# Mutations in a minibinder against very short patch repair endonuclease

The target was very short patch repair endonuclease from Alphaproteobacteria.

Target sequence: MDTLDPARRSALMGRIRGVDTGPEMAVRRAAHRLGYRFRLHRRSLPGRPDLVFPSRRAAIFVHGCFWHRHEGCSKASTPKTRVEFWQAKFARNVERDAQVQERLATAGWRVLVIWECETARAGEIDRILVGFLGPRGLGRPPRPPTDAHP

Starting binder sequence: PFMGAALRQLLSPREFRQLRRIVRGERVSIRAIERQIRVLERKARQVDSIFERQVLRAATRIAKVALFRAKQ

Backbone model:
């Protein structure tokens, strides 16, 4: 590990852990541009969703395809070495994701996952957001900050 | 309830019960888990709704974890 050059090690870690924040920013920018009102990372909610839409009771996670095992995606390859180690790691992540989503659903939240590969084109993000959240006018109250909390 | 309302609408009652058994870790044969995975994958390809597909793909991921553990 210590003998790998920094660029190669960084690329490996990004693929394994899905720590690239570019997809999250793309989704945030699209939601803002489309006129949806949201909050970032509500600590009070299971799993700390990347975007929270309180008036719509909706939460969105932006998931790295490799780390969170996006089905049918070329970015969700399985490493050919240390197979048991990686499969155990992936199993824990999949189970944690399912538990978090179930807790949110039980608490009355609608939950969507947007995958990193789906964030490559703004048109795809827009389609996903509108399809999940619905018309923009419903989620854009112009209320003053002093008394506007749904 | 594992995303229950949506899955109940997307799966037959028998398919839903089988998935619940798999998720709860009840004794289910490796072949039965593999069949359930194929059902989930087929349905995910057939639905047009992004939400419905996501729900089916999430169920697939959990069934695959169960398969991995059953083979241990």
């Amino acid at each position: 590990m210590d003998t790998l050059d920094p660029a190669r090690r960084s690329a490996l870690m990004g693929r394994i852990r899905g720590v690239d924040t570019g997809p999250e920013m793309a989704v945030r920018r699209a939601a803002h541009r489309l006129g949806y009102r949201f909050r970032l990372h509500r600590r009070s909610l299971p799993g700390r969703p990347d975007l929270v839409f309180p008036s719509r009771r909706a939460a969105i996670f932006v998931h790295g395809c490799f780390w969170h095992r996006h089905e049918g995606c070329s970015k969700a390859s399985t490493p050919k070495t240390r197979v048991e180690f990686w499969q155990a790691k992936f199993a824990r992540n999949v189970e944690r994701d399912a538990q978090v989503q179930e807790r949110l659903a039980t608490a009355g939240w609608r939950v969507l996952v947007i995958w990193e590969c789906e964030t490559a084109r703004a048109g795809e993000i827009d389609r996903i957001l509108v399809g999940f959240l619905g018309p923009r006018g419903l989620g854009r109250p112009p209320r003053p900050p002093t008394d506007a909390h749904p | 309830p594992f995303m229950g309302a949506a899955l109940r609408q997307l799966l037959s009652p028998r398919e839903f019960r089988q998935l619940r058994r798999i998720v709860r870790g009840e004794r289910v044969s490796i072949r039965a888990i593999e069949r359930q995975i194929r059902v989930l994958e087929r349905k995910a390809r057939q639905v047009d709704s992004i939400f419905e597909r996501q729900v089916l793909r999430a169920a697939t991921r959990i069934a695959k974890v169960a398969l991995f553990r059953a083979k241990q």

All structures and outcomes described here were predicted by computation, and none was verified experimentally.

## Trial 1: A58M

Modelling A58M against the target placed it far above its parent, the starting design. A58, in the binder's fourth helix, had made no persistent contact, whereas M58 packed against D97 and A98 on a target helix. The longer, flexible side chain probably filled space that alanine could not reach. A58M was carried forward into the new parent.

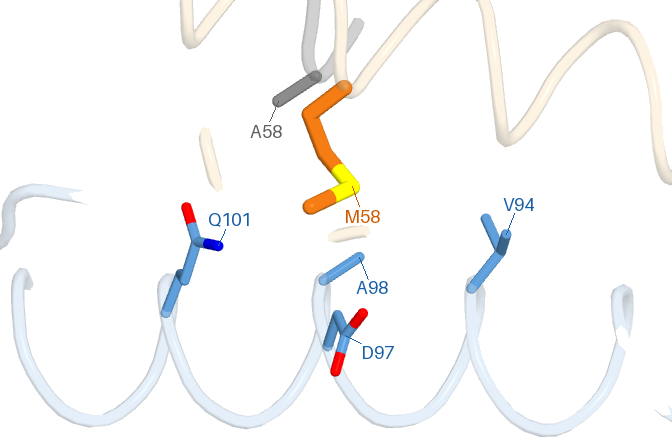
Binder mutation A58M beside target V94, D97, A98 and Q101, with the old side chain in gray, the new one in orange and target residues in blue. In every panel, a dashed line is a polar contact in that particular model; only those that persist from model to model count as bonds in the text.

## Trial 2: F68R

Carrying F68R, the predicted complex appeared far less stable than that of the parent. F68, near the end of helix 4, had rested against target Q87. The variant could not be placed reliably on the target, so the contacts of arginine were unknown. A charged side chain may have been a poor substitute for nonpolar packing here.

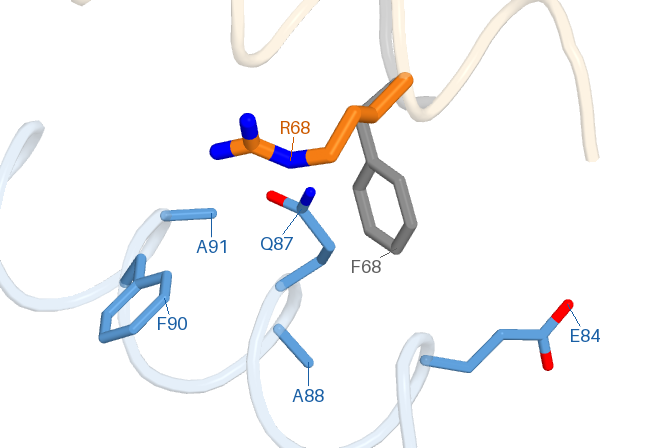
F68R laid onto the parent's pose, near target E84, Q87, A88, F90 and A91.

## Trial 3: R61H

Taken alone, R61H was predicted to make binding much weaker than in the parent. From helix 4, R61 had reached target R69 and E71 in a loop, V94 in a helix and W115 in a strand. Histidine gave no dependable binding arrangement. Being shorter and mostly uncharged, it presumably could neither span these elements nor complement the acidic target E71.

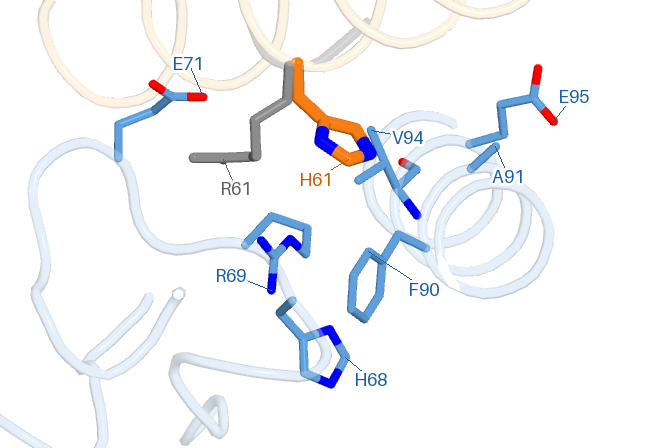
R61H laid onto the parent's pose, with target residues including H68, R69, E71 and V94.

## Trial 4: R61V

The prediction for R61V was a large setback. Where arginine had lain against target R69, E71, V94 and W115, valine left the binder's position uncertain. A short, branched hydrocarbon apparently could not stand in for arginine's long stem and polar tip.

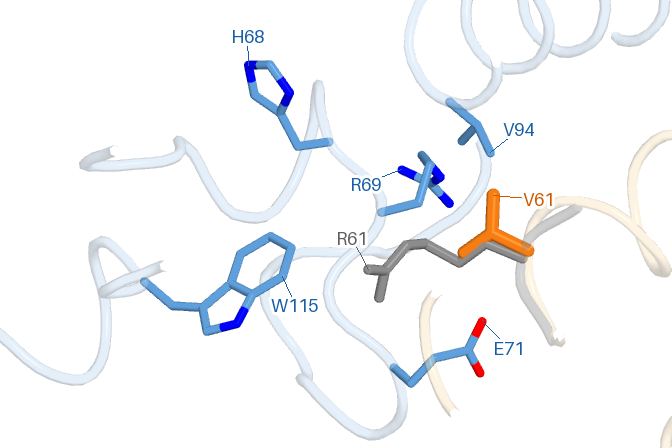
R61V superimposed on the parent's pose, near target H68, R69, E71, V94 and W115.

## Trial 5: I62L

Computed against the target, I62L ranked above the parent. Both residues at this helix 4 position packed against target V94, E95 and A98, so the contacts did not explain the gain. Leucine generally favors helices more than isoleucine does, and its shape may also have fitted this surface better. I62L joined A58M in the parent.

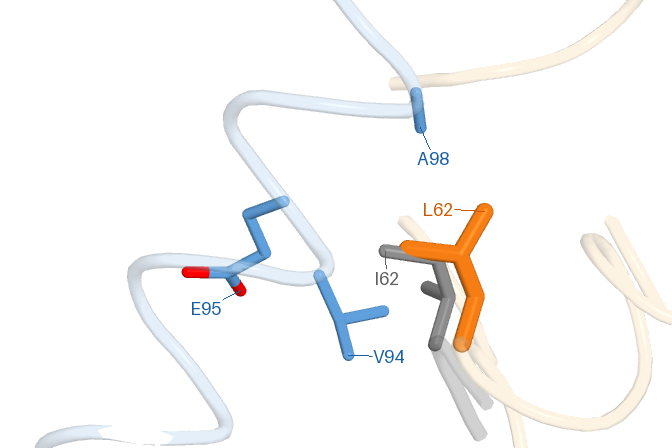
I62L facing target V94, E95 and A98.

## Trial 6: R61N

With R61N, the modelled complex appeared less stable than that of the parent. N61 kept the contact with target V94 and formed a hydrogen bond to the backbone of target R69, but lost arginine's packing against target E71 and W115. The new bond may have partly compensated for the shorter reach.

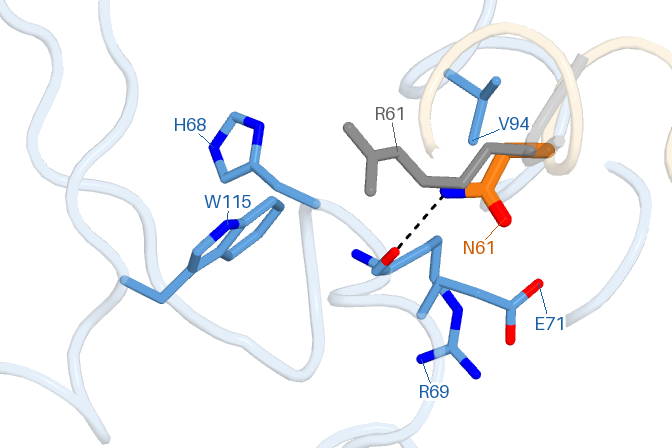
R61N among target H68, R69, E71, V94 and W115.

## Trial 7: M58Q

The M58Q variant was expected to bind less tightly than the parent. Methionine had lain against target D97 and A98. Glutamine retained the latter contact and exchanged the former for a hydrogen bond to the backbone of target V94. Since the side chains are similar in length, the result suggested that nonpolar packing was worth more here than an added polar bond.

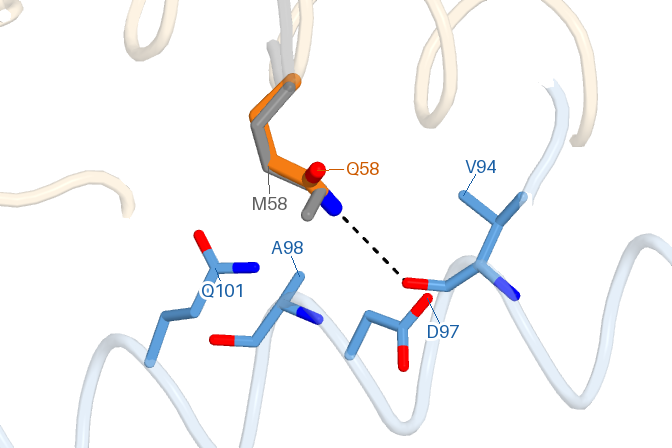
M58Q beside target V94, D97, A98 and Q101.

## Trial 8: R61F

R61F amounted to a large predicted setback. No reliable complex emerged to show what replaced arginine's contacts with target R69, E71, V94 and W115. Bulk alone seemed insufficient, perhaps because a rigid phenyl ring offers neither a charge nor a hydrogen bond donor.

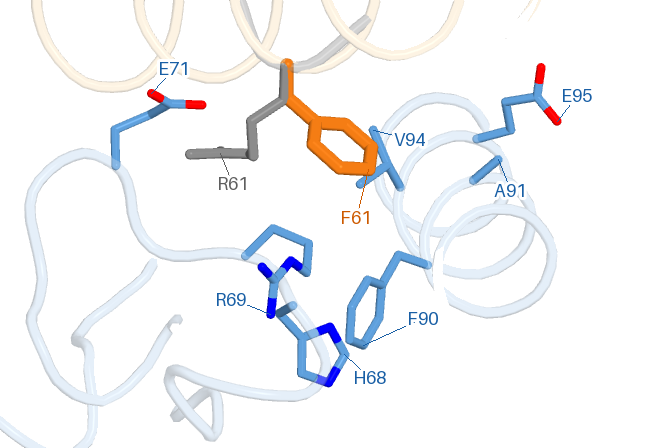
R61F overlaid on the parent's pose, with target residues including H68, R69, E71 and V94.

## Trial 9: R69S

The calculation placed R69S far below the parent. Binder R69, near the end of helix 4, had formed a salt bridge with target E95, while serine made no lasting contact. The size of the drop suggested that this charge pair was an important anchor, which a short, neutral side chain could not supply.

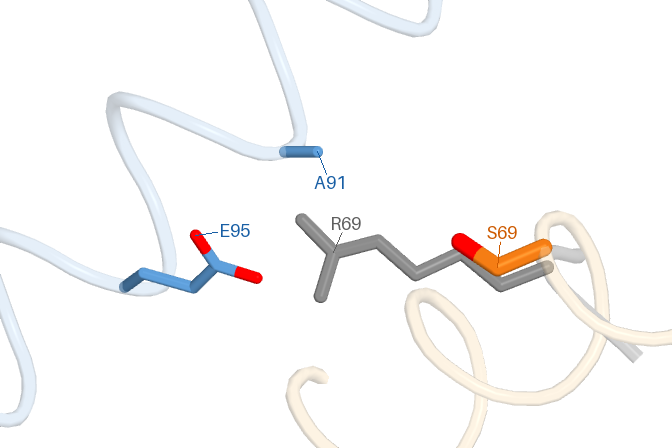
Binder R69S opposite target A91 and E95.

## Trial 10: F68V

Carrying F68V, the predicted complex appeared about as stable as that of the parent. Valine packed against target Q87, as phenylalanine had. An aromatic ring thus seemed dispensable, and the contrast with F68R was consistent with a preference for a nonpolar residue. The parent kept F68.

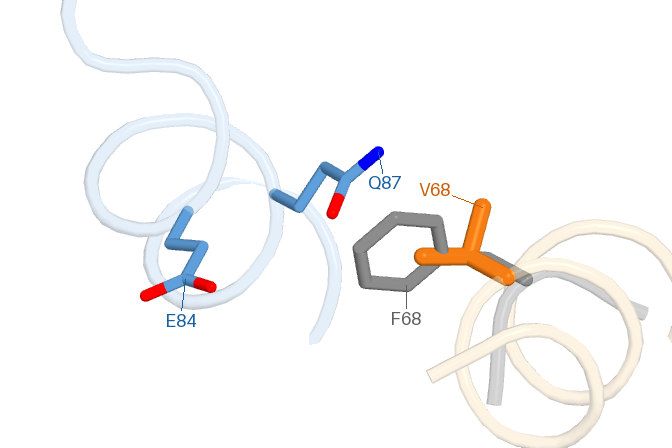
F68V next to target E84 and Q87.

## Trial 11: R61V in the A58M/I62L parent

Tried in a parent that now included L62, R61V was again predicted to weaken binding greatly. Arginine's contacts with target R69, E71, V94 and W115 once more gave way to an uncertain placement. The neighboring leucine apparently did not relieve the dependence on R61.

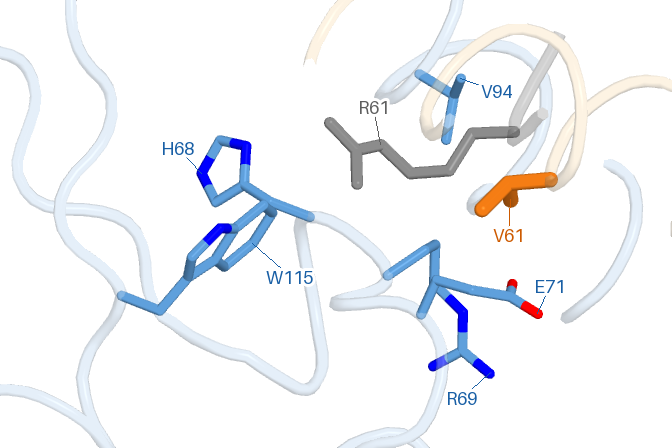
R61V with target H68, R69, E71, V94 and W115.

## Trial 12: R57Q

The prediction for R57Q was an improvement. Arginine and glutamine at this helix 4 position both packed against target E71, and arginine had formed no salt bridge with it. Elsewhere, binder I50 gained contact with target L112, and binder T60 with target E71. The smaller, neutral residue may have let the helix settle more closely, or eased repulsion from binder R61. The parent became A58M/I62L/R57Q.

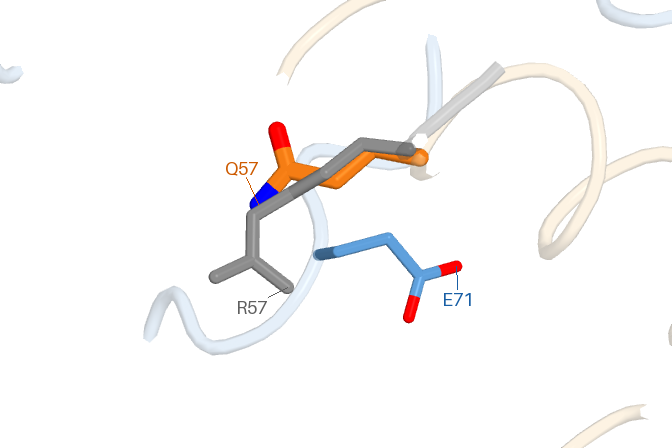
R57Q beside target E71.

## Trial 13: K64H

Modelling put K64H below the parent. K64, on helix 4, had both packed against target E71 and formed a salt bridge with it, whereas histidine only grazed that residue. The loss of reach and positive charge was the likely cause.

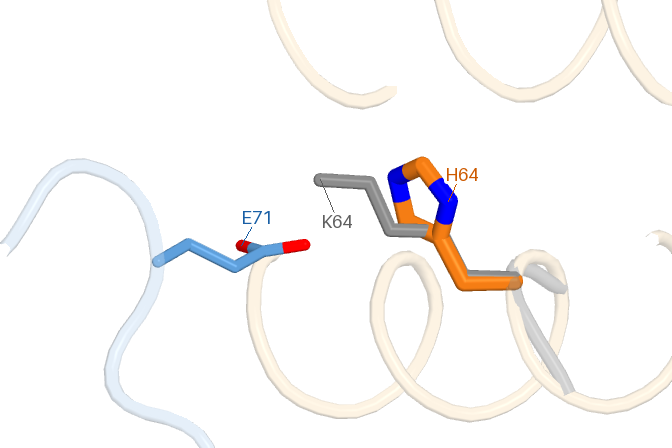
K64H opposite target E71.

## Trial 14: K64R

With K64R, the computed complex appeared about as stable as that of the parent. Arginine preserved the packing and the salt bridge with target E71, suggesting that either long, basic residue could serve. Binder M3 lost its backbone hydrogen bond to target E102, and binder I50 its contact with target L112, at no clear net cost. K64 was retained.

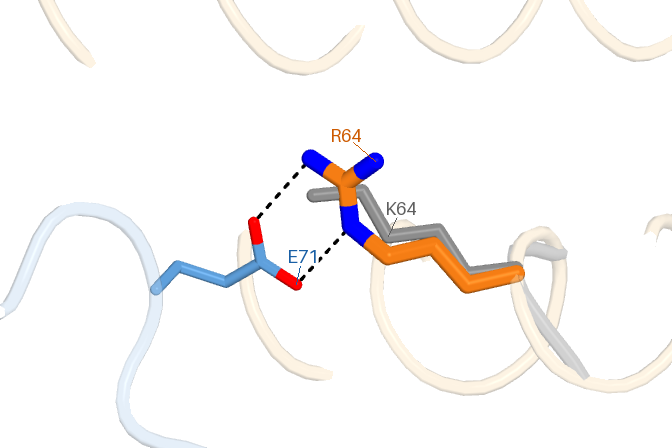
K64R opposite target E71.

## Trial 15: I50M

Taken alone, I50M was predicted to leave binding about as tight as in the parent. Like isoleucine, methionine at this early helix 4 position touched target L112 on a strand and I128 on a helix. This hydrophobic patch seemed to accept an unbranched side chain without benefiting from it, and the mutation was not kept.

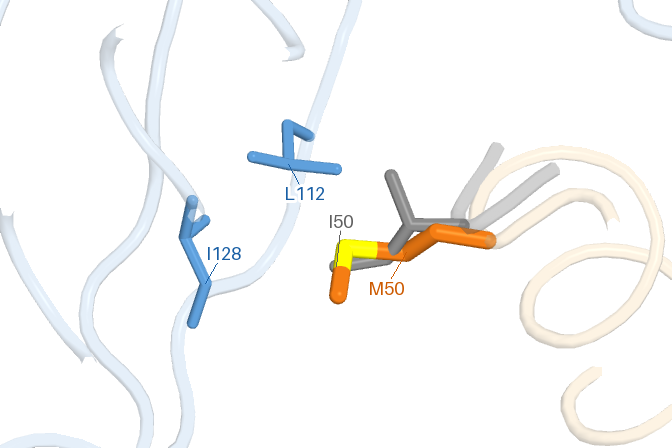
I50M against target L112 and I128.

## Trial 16: I50L

I50L was computed to be an essentially neutral change. Leucine maintained isoleucine's contacts with target L112 and I128. Together with I50M, this suggested that exact shape mattered little among nonpolar residues of similar size. I50 remained in the parent.

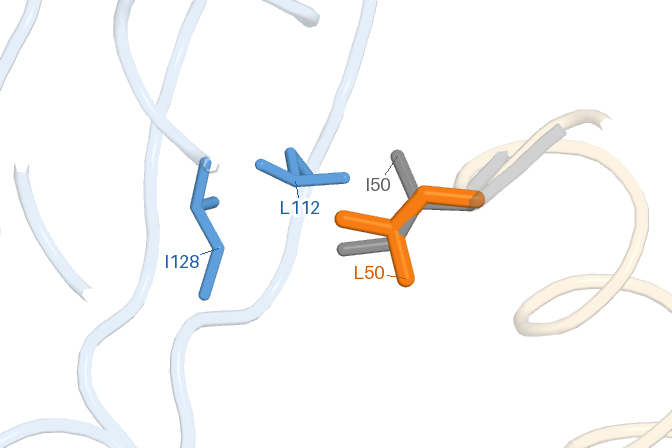
I50L against target L112 and I128.

## Trial 17: M3S

The prediction placed M3S roughly level with the parent. M3, in a loop near the binder's N terminus, had packed against target Q101 and used its backbone to hydrogen bond with target E102. Serine kept only the hydrogen bond, implying that the packing contributed little. The mutation was not carried forward.

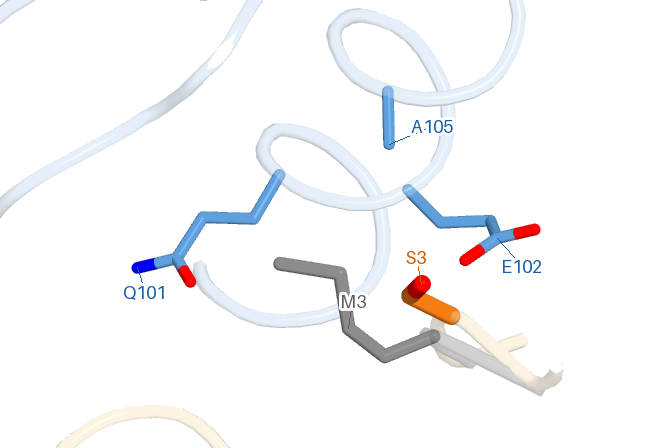
M3S near target Q101, E102 and A105.

## Trial 18: M3Q

Carrying M3Q, the modelled complex appeared similar in stability to that of the parent. Glutamine also gave up the contact with target Q101 while keeping the bond to target E102. A bond made by the main chain needs no particular side chain, which may explain this tolerance. The parent was unchanged.

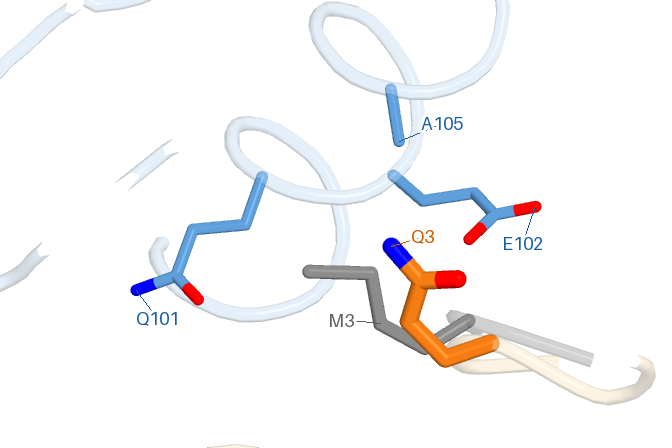
M3Q near target Q101, E102 and A105.

## Trial 19: V65N

The V65N variant was expected to bind far less tightly than the parent. V65, on helix 4, had sat against target A91 and V94, and asparagine kept only the first of these contacts. Binder F68 gained a contact with target V83, which did not offset the change. A polar amide was probably ill suited to this nonpolar patch, where it would shed water without finding good hydrogen bond partners.

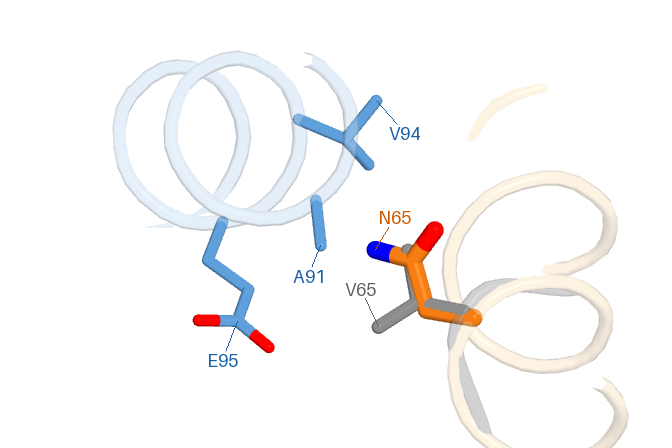
V65N facing target A91, V94 and E95.

## A58M/I62L/R57Q

The best design overall carried A58M/I62L/R57Q and ranked far above the start, with a confidently predicted interface.

Final binder sequence: PFMGAALRQLLSPREFRQLRRIVRGERVSIRAIERQIRVLERKARQVDSIFERQVLQMATRLAKVALFRAKQ

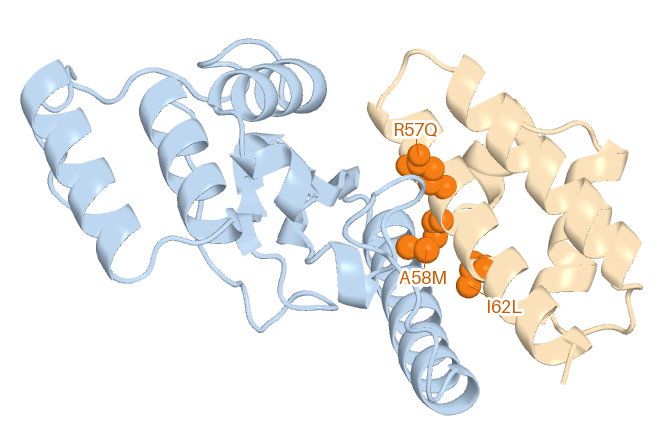
The final complex, with the target in pale blue, the binder in pale orange and side chains that differ from the start as orange spheres.

## What the predictions favored

The predictions favored a binder helix that combined nonpolar packing along target residues 91 to 98 with long, basic side chains nearby. On the binder, methionine was preferred to alanine or glutamine at 58, leucine to isoleucine at 62, and valine to asparagine at 65. Arginine at 61, spanning the target's loop, helix and strand, outranked every replacement tried. Arginine at 69 paired with target E95, and either lysine or arginine at 64 paired with target E71. Positive charge was not favored everywhere, since glutamine did better at 57, where arginine had made no salt bridge.

Other binder positions were more permissive: 50 accepted isoleucine, leucine or methionine, 68 accepted phenylalanine or valine, and 3 accepted methionine, serine or glutamine. The predictions argued against replacing R61, removing the salt bridges at 64 or 69, placing polar amides at 58 or 65, and introducing arginine at 68.